An arginine stands out midway along one strand of the target, a bacterial carbohydrate-binding protein. Its long side chain, a hydrocarbon stem with a charged tip, follows a small alanine and precedes a pair of glutamines.

Target sequence: MRKKLIARDMKAESDNEESWLDLENLVQVEMSSEDEAYPIESALAAGTGPGWRAAEAGEQTLRLLFDQPQRIELIRLLFQVDDQERTQQFTLRWSPDGGATYHEIARQQYNFSAPDATQELETFRVDFDGVTALELQIIPDISGGNARASLARWAVA

Starting minibinder: LKKPRTYIALIKDEETGEITEQTVEAVPDEDDRISFTSESGIKLDVKPRKSEKQKAWQSFPGPDGEFKEWAHVHYDPNDEEDEQ

The predicted pose of the binder on its target:
């Protein structure tokens, strides 16, 4: 019997192949809210958990405060949204000075529309040294309303 | 030994919300990224999406740190299907 495994295309994004920082042991986390059933640890650790979810509607802020300055070359975000159609915006920033000032990395809007568009996976290739903090600001629906922000994964290397 | 490919860029003005379409011919790098200049003169360095349906608007800070435009760039579906 002849078998042939078709190689998967792995040239883009494979969490298994990156040397991700062990964020749970490297950072303190600041956040505007947290649903206790969906803690931030579920978004920072590689695993099968549901990720982080806000306890409150509207704009949220998450910050990773590194115990020691880091060199960062890769930032990955995964959002999973399967509720109502909405346009989410996020802004990603970094700080060299303990959060006294921030430099903007990018802003992005994504239209979630179940069932076809329910995941936003983003990878930012950067070259930052001396990073003391990362900040993620999420507007879960730019049209307003009562949507709650969620974040399935935040990985850094 | 890369060859040019065609992309569709949708450019949205931050102040007015006006969307214009720009056809871009560019040579992608090893990571399939492209660089081009929008019609308003903003230099963009992006990784194209597969189609317009995978909408991901990106904005980059200019030299003064301000975001002036949003861009969504995707492959021209006909160009990808005919690659030999």

All structures here, and every gain, loss or neutral effect, are computed estimates rather than measurements. Mutations are always in the binder, and each variant is made from the best design so far, called the parent sequence.

## Variant 1

Glu14 to Pro and Pro61 to Leu fall in loops, and Ser59 to Asn in strand 5. The starting design has no reliable placement on the target, so their contacts are unknown. In the calculation, these mutations appear to compromise binding. The variant cannot be placed either, which leaves the decline unexplained.

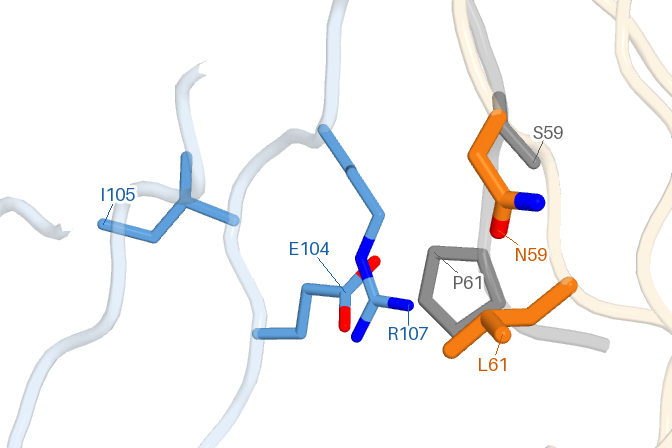
Ser59 to Asn and Pro61 to Leu, with old side chains gray, new ones orange, and target Glu104, Ile105 and Arg107 blue. These views use one predicted model apiece and draw its polar contacts as dashes; a bond that most other predictions lack is treated as absent in the text.

## Variant 2

Asp31 to Glu, Arg49 to Tyr and Glu52 to Lys alter loop residues whose contacts are likewise unknown. The variant shows improved predicted binding and becomes the parent sequence.

A defined complex emerges, with binder strand 5 hydrogen-bonded to the backbone of target Arg107. Binder Tyr49 grazes target Gln108 and Glu122, binder Lys52 has no lasting contact, and binder Glu31 lies near the like charge of target Glu18. These contacts hardly explain the gain, and no single mutation can be credited.

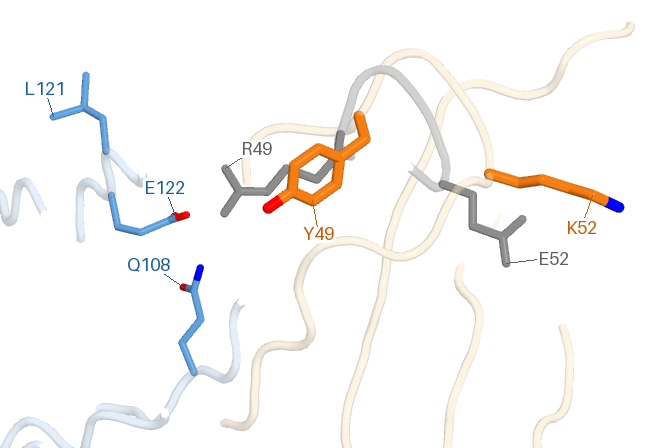
Arg49 to Tyr and Glu52 to Lys, with target Gln108, Leu121 and Glu122.

## Variant 3

Ser59 to Ala removes a hydroxyl from the strand 5 residue whose backbone pairs with target Arg107. The mutation is predicted to be highly unfavorable for binding, and the binder's position becomes uncertain. Alanine can form the same backbone bond, so that contact does not explain the loss.

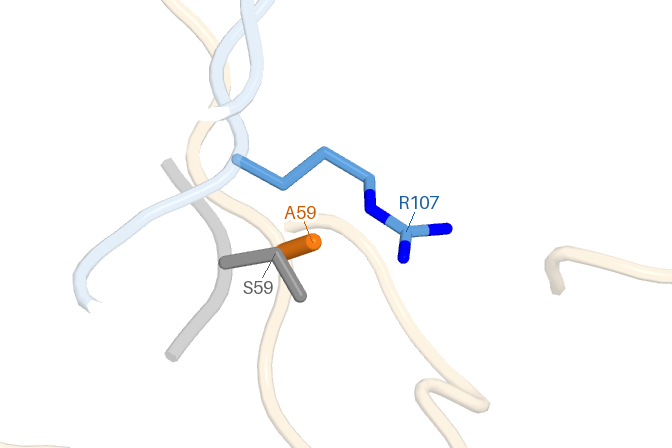
Ser59 to Ala, with target Arg107.

## Variant 4

Asp45 to Glu lengthens a strand 4 side chain that forms a salt bridge with target Arg125. In the loops, Gln54 to His changes a residue with no stable contact, and Phe67 to Ala removes a ring resting on target Glu104, Ala106 and Arg107. The modelled variant looks like a far worse binder than the parent sequence and has no settled position. Lost ring packing is a plausible cause, though it is not isolated.

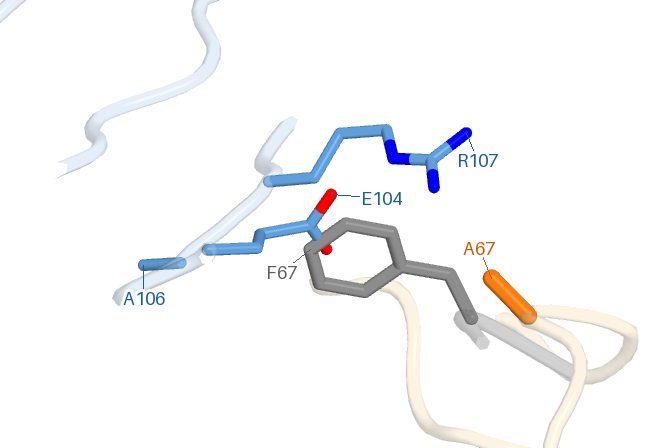
Phe67 to Ala, with target Glu104, Ala106 and Arg107.

## Variant 5

Glu31 to Lys reverses the charge near target Glu18, Asp45 to Tyr replaces the partner of target Arg125, and Ser59 to Phe enlarges the residue paired with target Arg107. Predicted outcome: a large loss of affinity. No reliable complex forms. Losing the salt bridge or crowding the paired strands may outweigh any relief of charge repulsion.

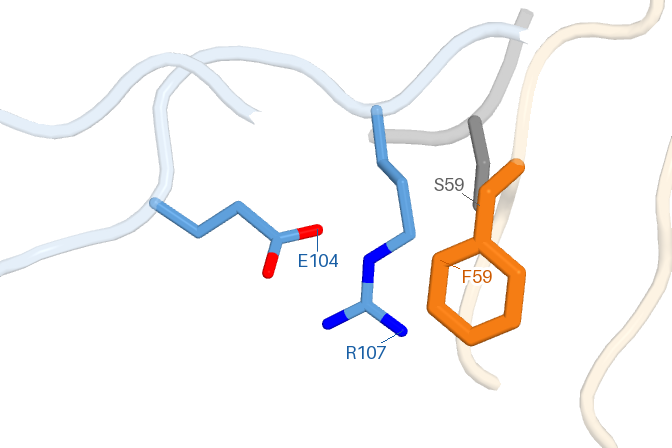
Ser59 to Phe, with target Glu104 and Arg107.

## Variant 6

Glu25 to Thr changes a strand 2 residue with no persistent target contact. Given this mutation, the binder is expected to bind worse. Threonine does not engage the target either, so the contacts offer no reason.

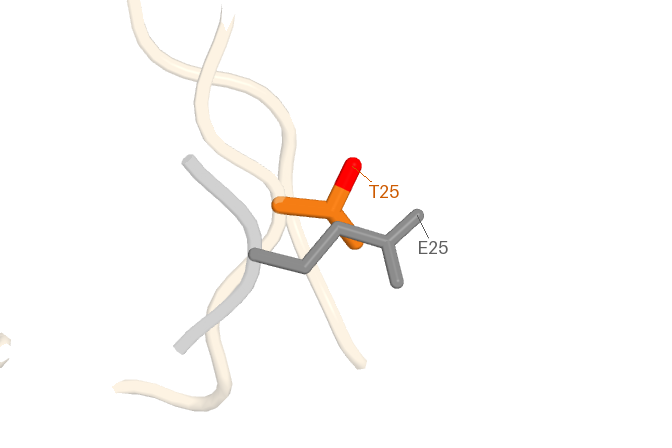
Glu25 to Thr, with no target residue near enough to draw.

## Variant 7

Leu44 to Phe sits in strand 4, off the interface. In strand 5, Ser59 to Ala changes the backbone partner of target Arg107, and Phe60 to Thr removes a ring lying against target Ala106 and Phe124. By the prediction, the combination appears to boost binding greatly, and all three mutations enter the parent sequence.

Binder Ala59 keeps the backbone bond, binder Thr60 only brushes target Ile105, and binder Phe44 stays out of contact. Binder Glu31 trades its proximity to target Glu18 for a salt bridge with target Arg76, and binder Arg33 leaves the like-charged target Arg125. Threonine, which is smaller and suits strands, may let the binder settle with its charges better matched, but its role is not isolated. Ser59 to Ala, damaging alone, is tolerated in this company.

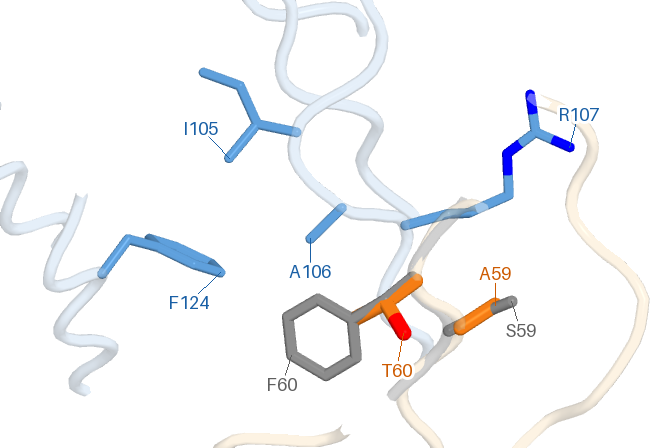
Phe60 to Thr and Ser59 to Ala, with target Ile105, Ala106, Arg107 and Phe124.

## Variant 8

Arg33 to Gln replaces a strand 3 residue that leans on target Thr123 and hydrogen-bonds to its backbone. Lys55 to Val, in a loop, and Trp57 to Thr, in strand 5, alter the backbone partners of target Asn111 and Gln109, respectively. The variant shows sharply reduced computed binding and cannot be placed reliably. Glutamine may fall short of arginine's reach, or the other mutations may unsettle the strand pairing.

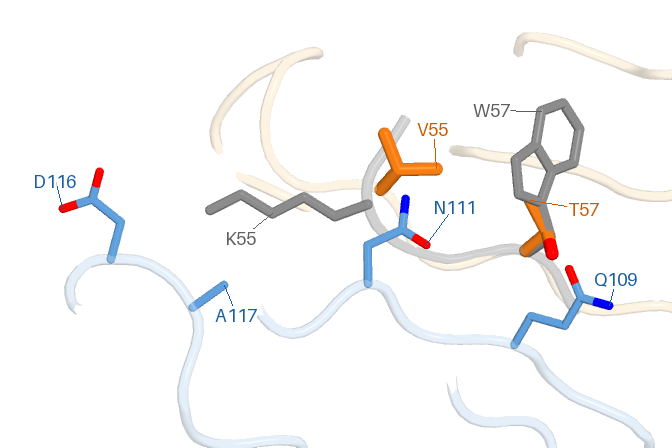
Lys55 to Val and Trp57 to Thr, with target Gln109, Asn111, Asp116 and Ala117.

## Variant 9

Pro48 to Ala changes a loop residue with no regular target contact. The mutation is predicted to be favorable for binding and joins the parent sequence. The alanine also stays off the target, but binder Gln58 now rests against target Ala106. Releasing proline's backbone constraint may help strand 5 seat itself.

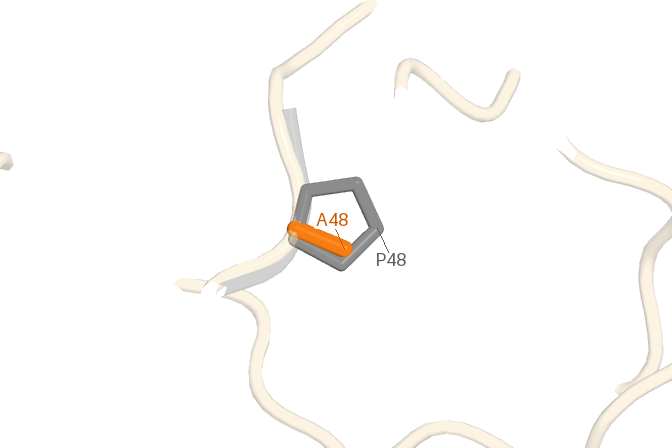
Pro48 to Ala, with no target residue within drawing distance.

## Variant 10

Arg33 to Glu reverses the charge of a residue that now forms a salt bridge with target Glu122 while holding target Thr123. Lys55 to Phe and Ala59 to Leu put bulky hydrophobic groups on the backbone partners of target Asn111 and Arg107. In the model, this looks like a much poorer binder than the parent sequence, with no dependable placement. Repulsion from target Glu122 is a likely contributor, and crowding along the strand may add to it.

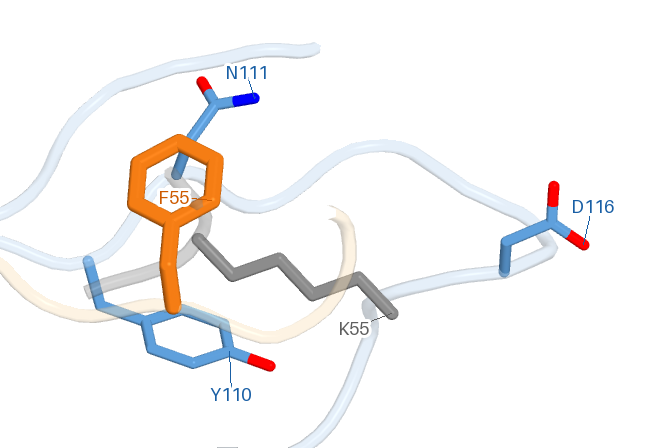
Lys55 to Phe, with target Tyr110, Asn111 and Asp116.

## Variant 11

Asp32 to Glu alters a strand 3 residue without stable contacts, and Tyr49 to Arg replaces one that skims target Tyr110 and Glu122. Phe67 to Val shrinks the side chain covering target Glu104, Ala106 and Arg107. The predicted outcome is a steep loss of affinity.

Binder Val67 reaches only target Arg107, and binder Glu32 remains unengaged. Salt bridges form from binder Arg49 to target Glu122, and from binder Glu30 and Glu31 to target Arg125. However, binder Arg33 loses its bridge to target Glu122, and both it and binder Glu31 lose their hydrogen bonds to target Thr123. The new charge pairs apparently cannot make up for what is lost.

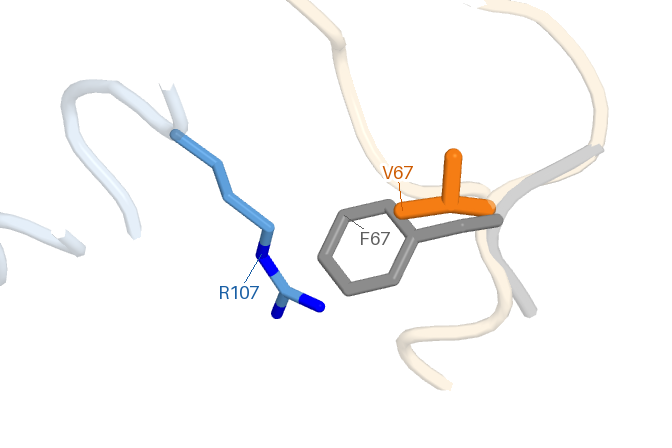
Phe67 to Val beside target Arg107, with the old binder laid onto the new pose.

## Variant 12

Thr37 to Val lies in strand 3, off the interface. Gln54 to Tyr changes a residue now joined to target Asn111 by a backbone hydrogen bond, and Phe67 to Ala takes the ring off target Glu104, Ala106 and Arg107. With these mutations, the binder is expected to bind far worse. No well-defined complex remains. Suspicion falls on the missing ring, as in variant 4, although both variants also mutate binder Gln54.

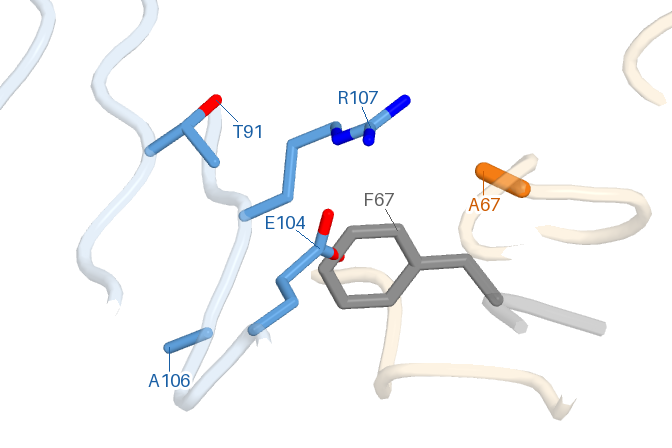
Phe67 to Ala, with target Thr91, Glu104, Ala106 and Arg107.

## Variant 13

Arg33 to Glu changes the partner of target Glu122 and Thr123, and Gln54 to Ser that of target Asn111. Phe67 to His substitutes a smaller, more polar ring for the one on target Glu104, Ala106 and Arg107. As computed, the set appears to compromise binding severely, and the binder's position is unresolved. Charge repulsion and poorer hydrophobic packing could both contribute.

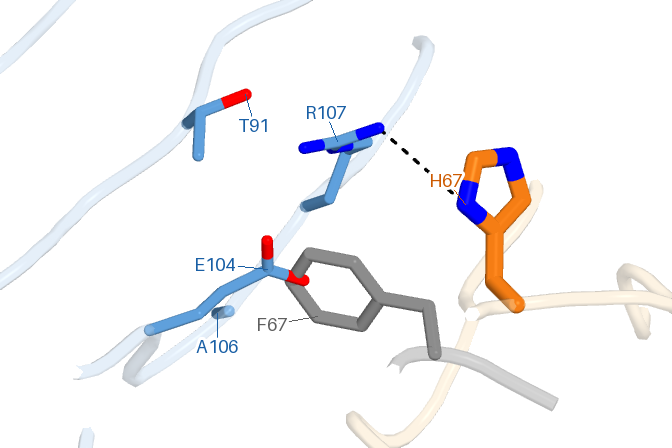
Phe67 to His, with target Thr91, Glu104, Ala106 and Arg107.

## Variant 14

His74 to Trp enlarges a strand 6 residue with no sustained target contact. The variant shows greatly reduced predicted binding. Tryptophan does not engage the target either, yet the interface shifts. Binder Pro61 meets target Ile105, while binder Arg33 and Gln58 stop packing against target Thr123 and Ala106, respectively, and binder Gln54 loses its bond to target Asn111. The larger ring may distort the binder's own fold.

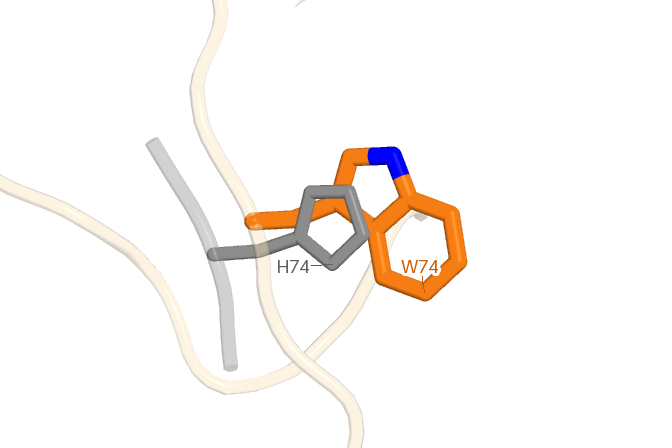
His74 to Trp, with no target residue close enough to show.

## Variant 15

Glu25 to Thr returns on the current parent sequence, where the glutamate still has no lasting target contact. The mutation is predicted to be about neutral for binding and is not kept. Threonine again stays off the target, and the contrast with variant 6 suggests that its effect depends on the surrounding sequence.

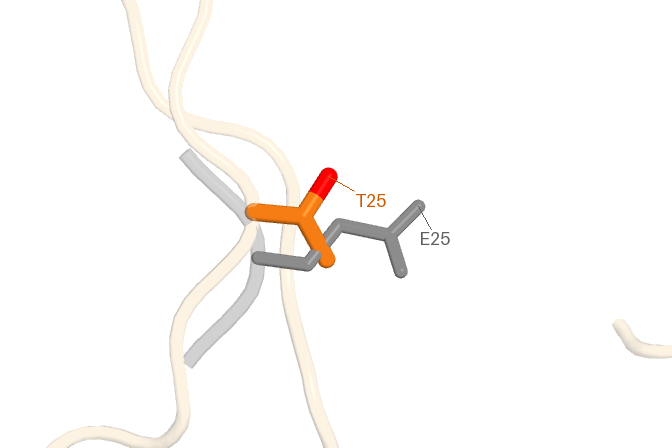
Glu25 to Thr, with no target residue in drawing range.

## The resulting design

Variant 9 is the best design overall, with a confidently modelled interface and far better predicted binding than the start. It carries Asp31 to Glu, Leu44 to Phe, Pro48 to Ala, Arg49 to Tyr, Glu52 to Lys, Ser59 to Ala and Phe60 to Thr.

Final sequence: LKKPRTYIALIKDEETGEITEQTVEAVPDEEDRISFTSESGIKFDVKAYKSKKQKAWQATPGPDGEFKEWAHVHYDPNDEEDEQ

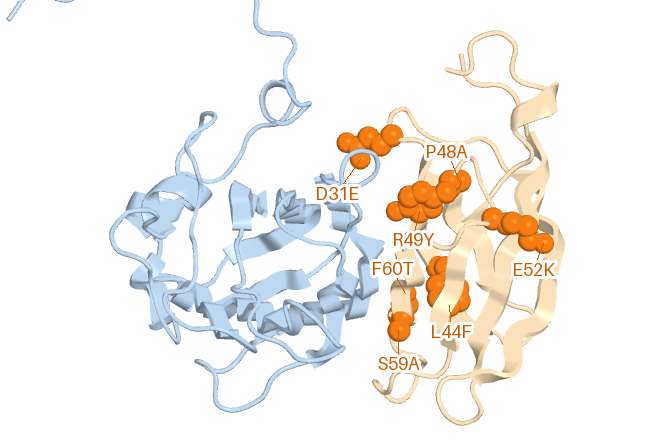
The whole final complex, with the target pale blue, the binder pale orange, and side chains that differ from the start as orange spheres.

The predictions favor a binder that extends the target's sheet, with the backbones of binder Lys55, Trp57 and Ala59 pairing with target Asn111, Gln109 and Arg107. Binder Ala56, Gln58, Pro61 and Trp70 pack along the same target strand. Small side chains at binder positions 59 and 60 fare best, as alanine and threonine introduced together with Phe44, and alanine is preferred over proline at binder position 48.

They also favor a large hydrophobic ring at binder position 67, over target Glu104, Ala106 and Arg107, although every replacement there comes with other mutations. Complementary charges complete the site: binder Asp29 and Glu31 face target Arg125 and Arg76, and binder Arg33 holds target Glu122 and Thr123.

The changes to avoid in the binder, judged mostly from combined mutations, are bulk at position 59, an acid at 33 and a smaller side chain at 67. Tryptophan at 74 is disfavored on its own, even without a stable target contact.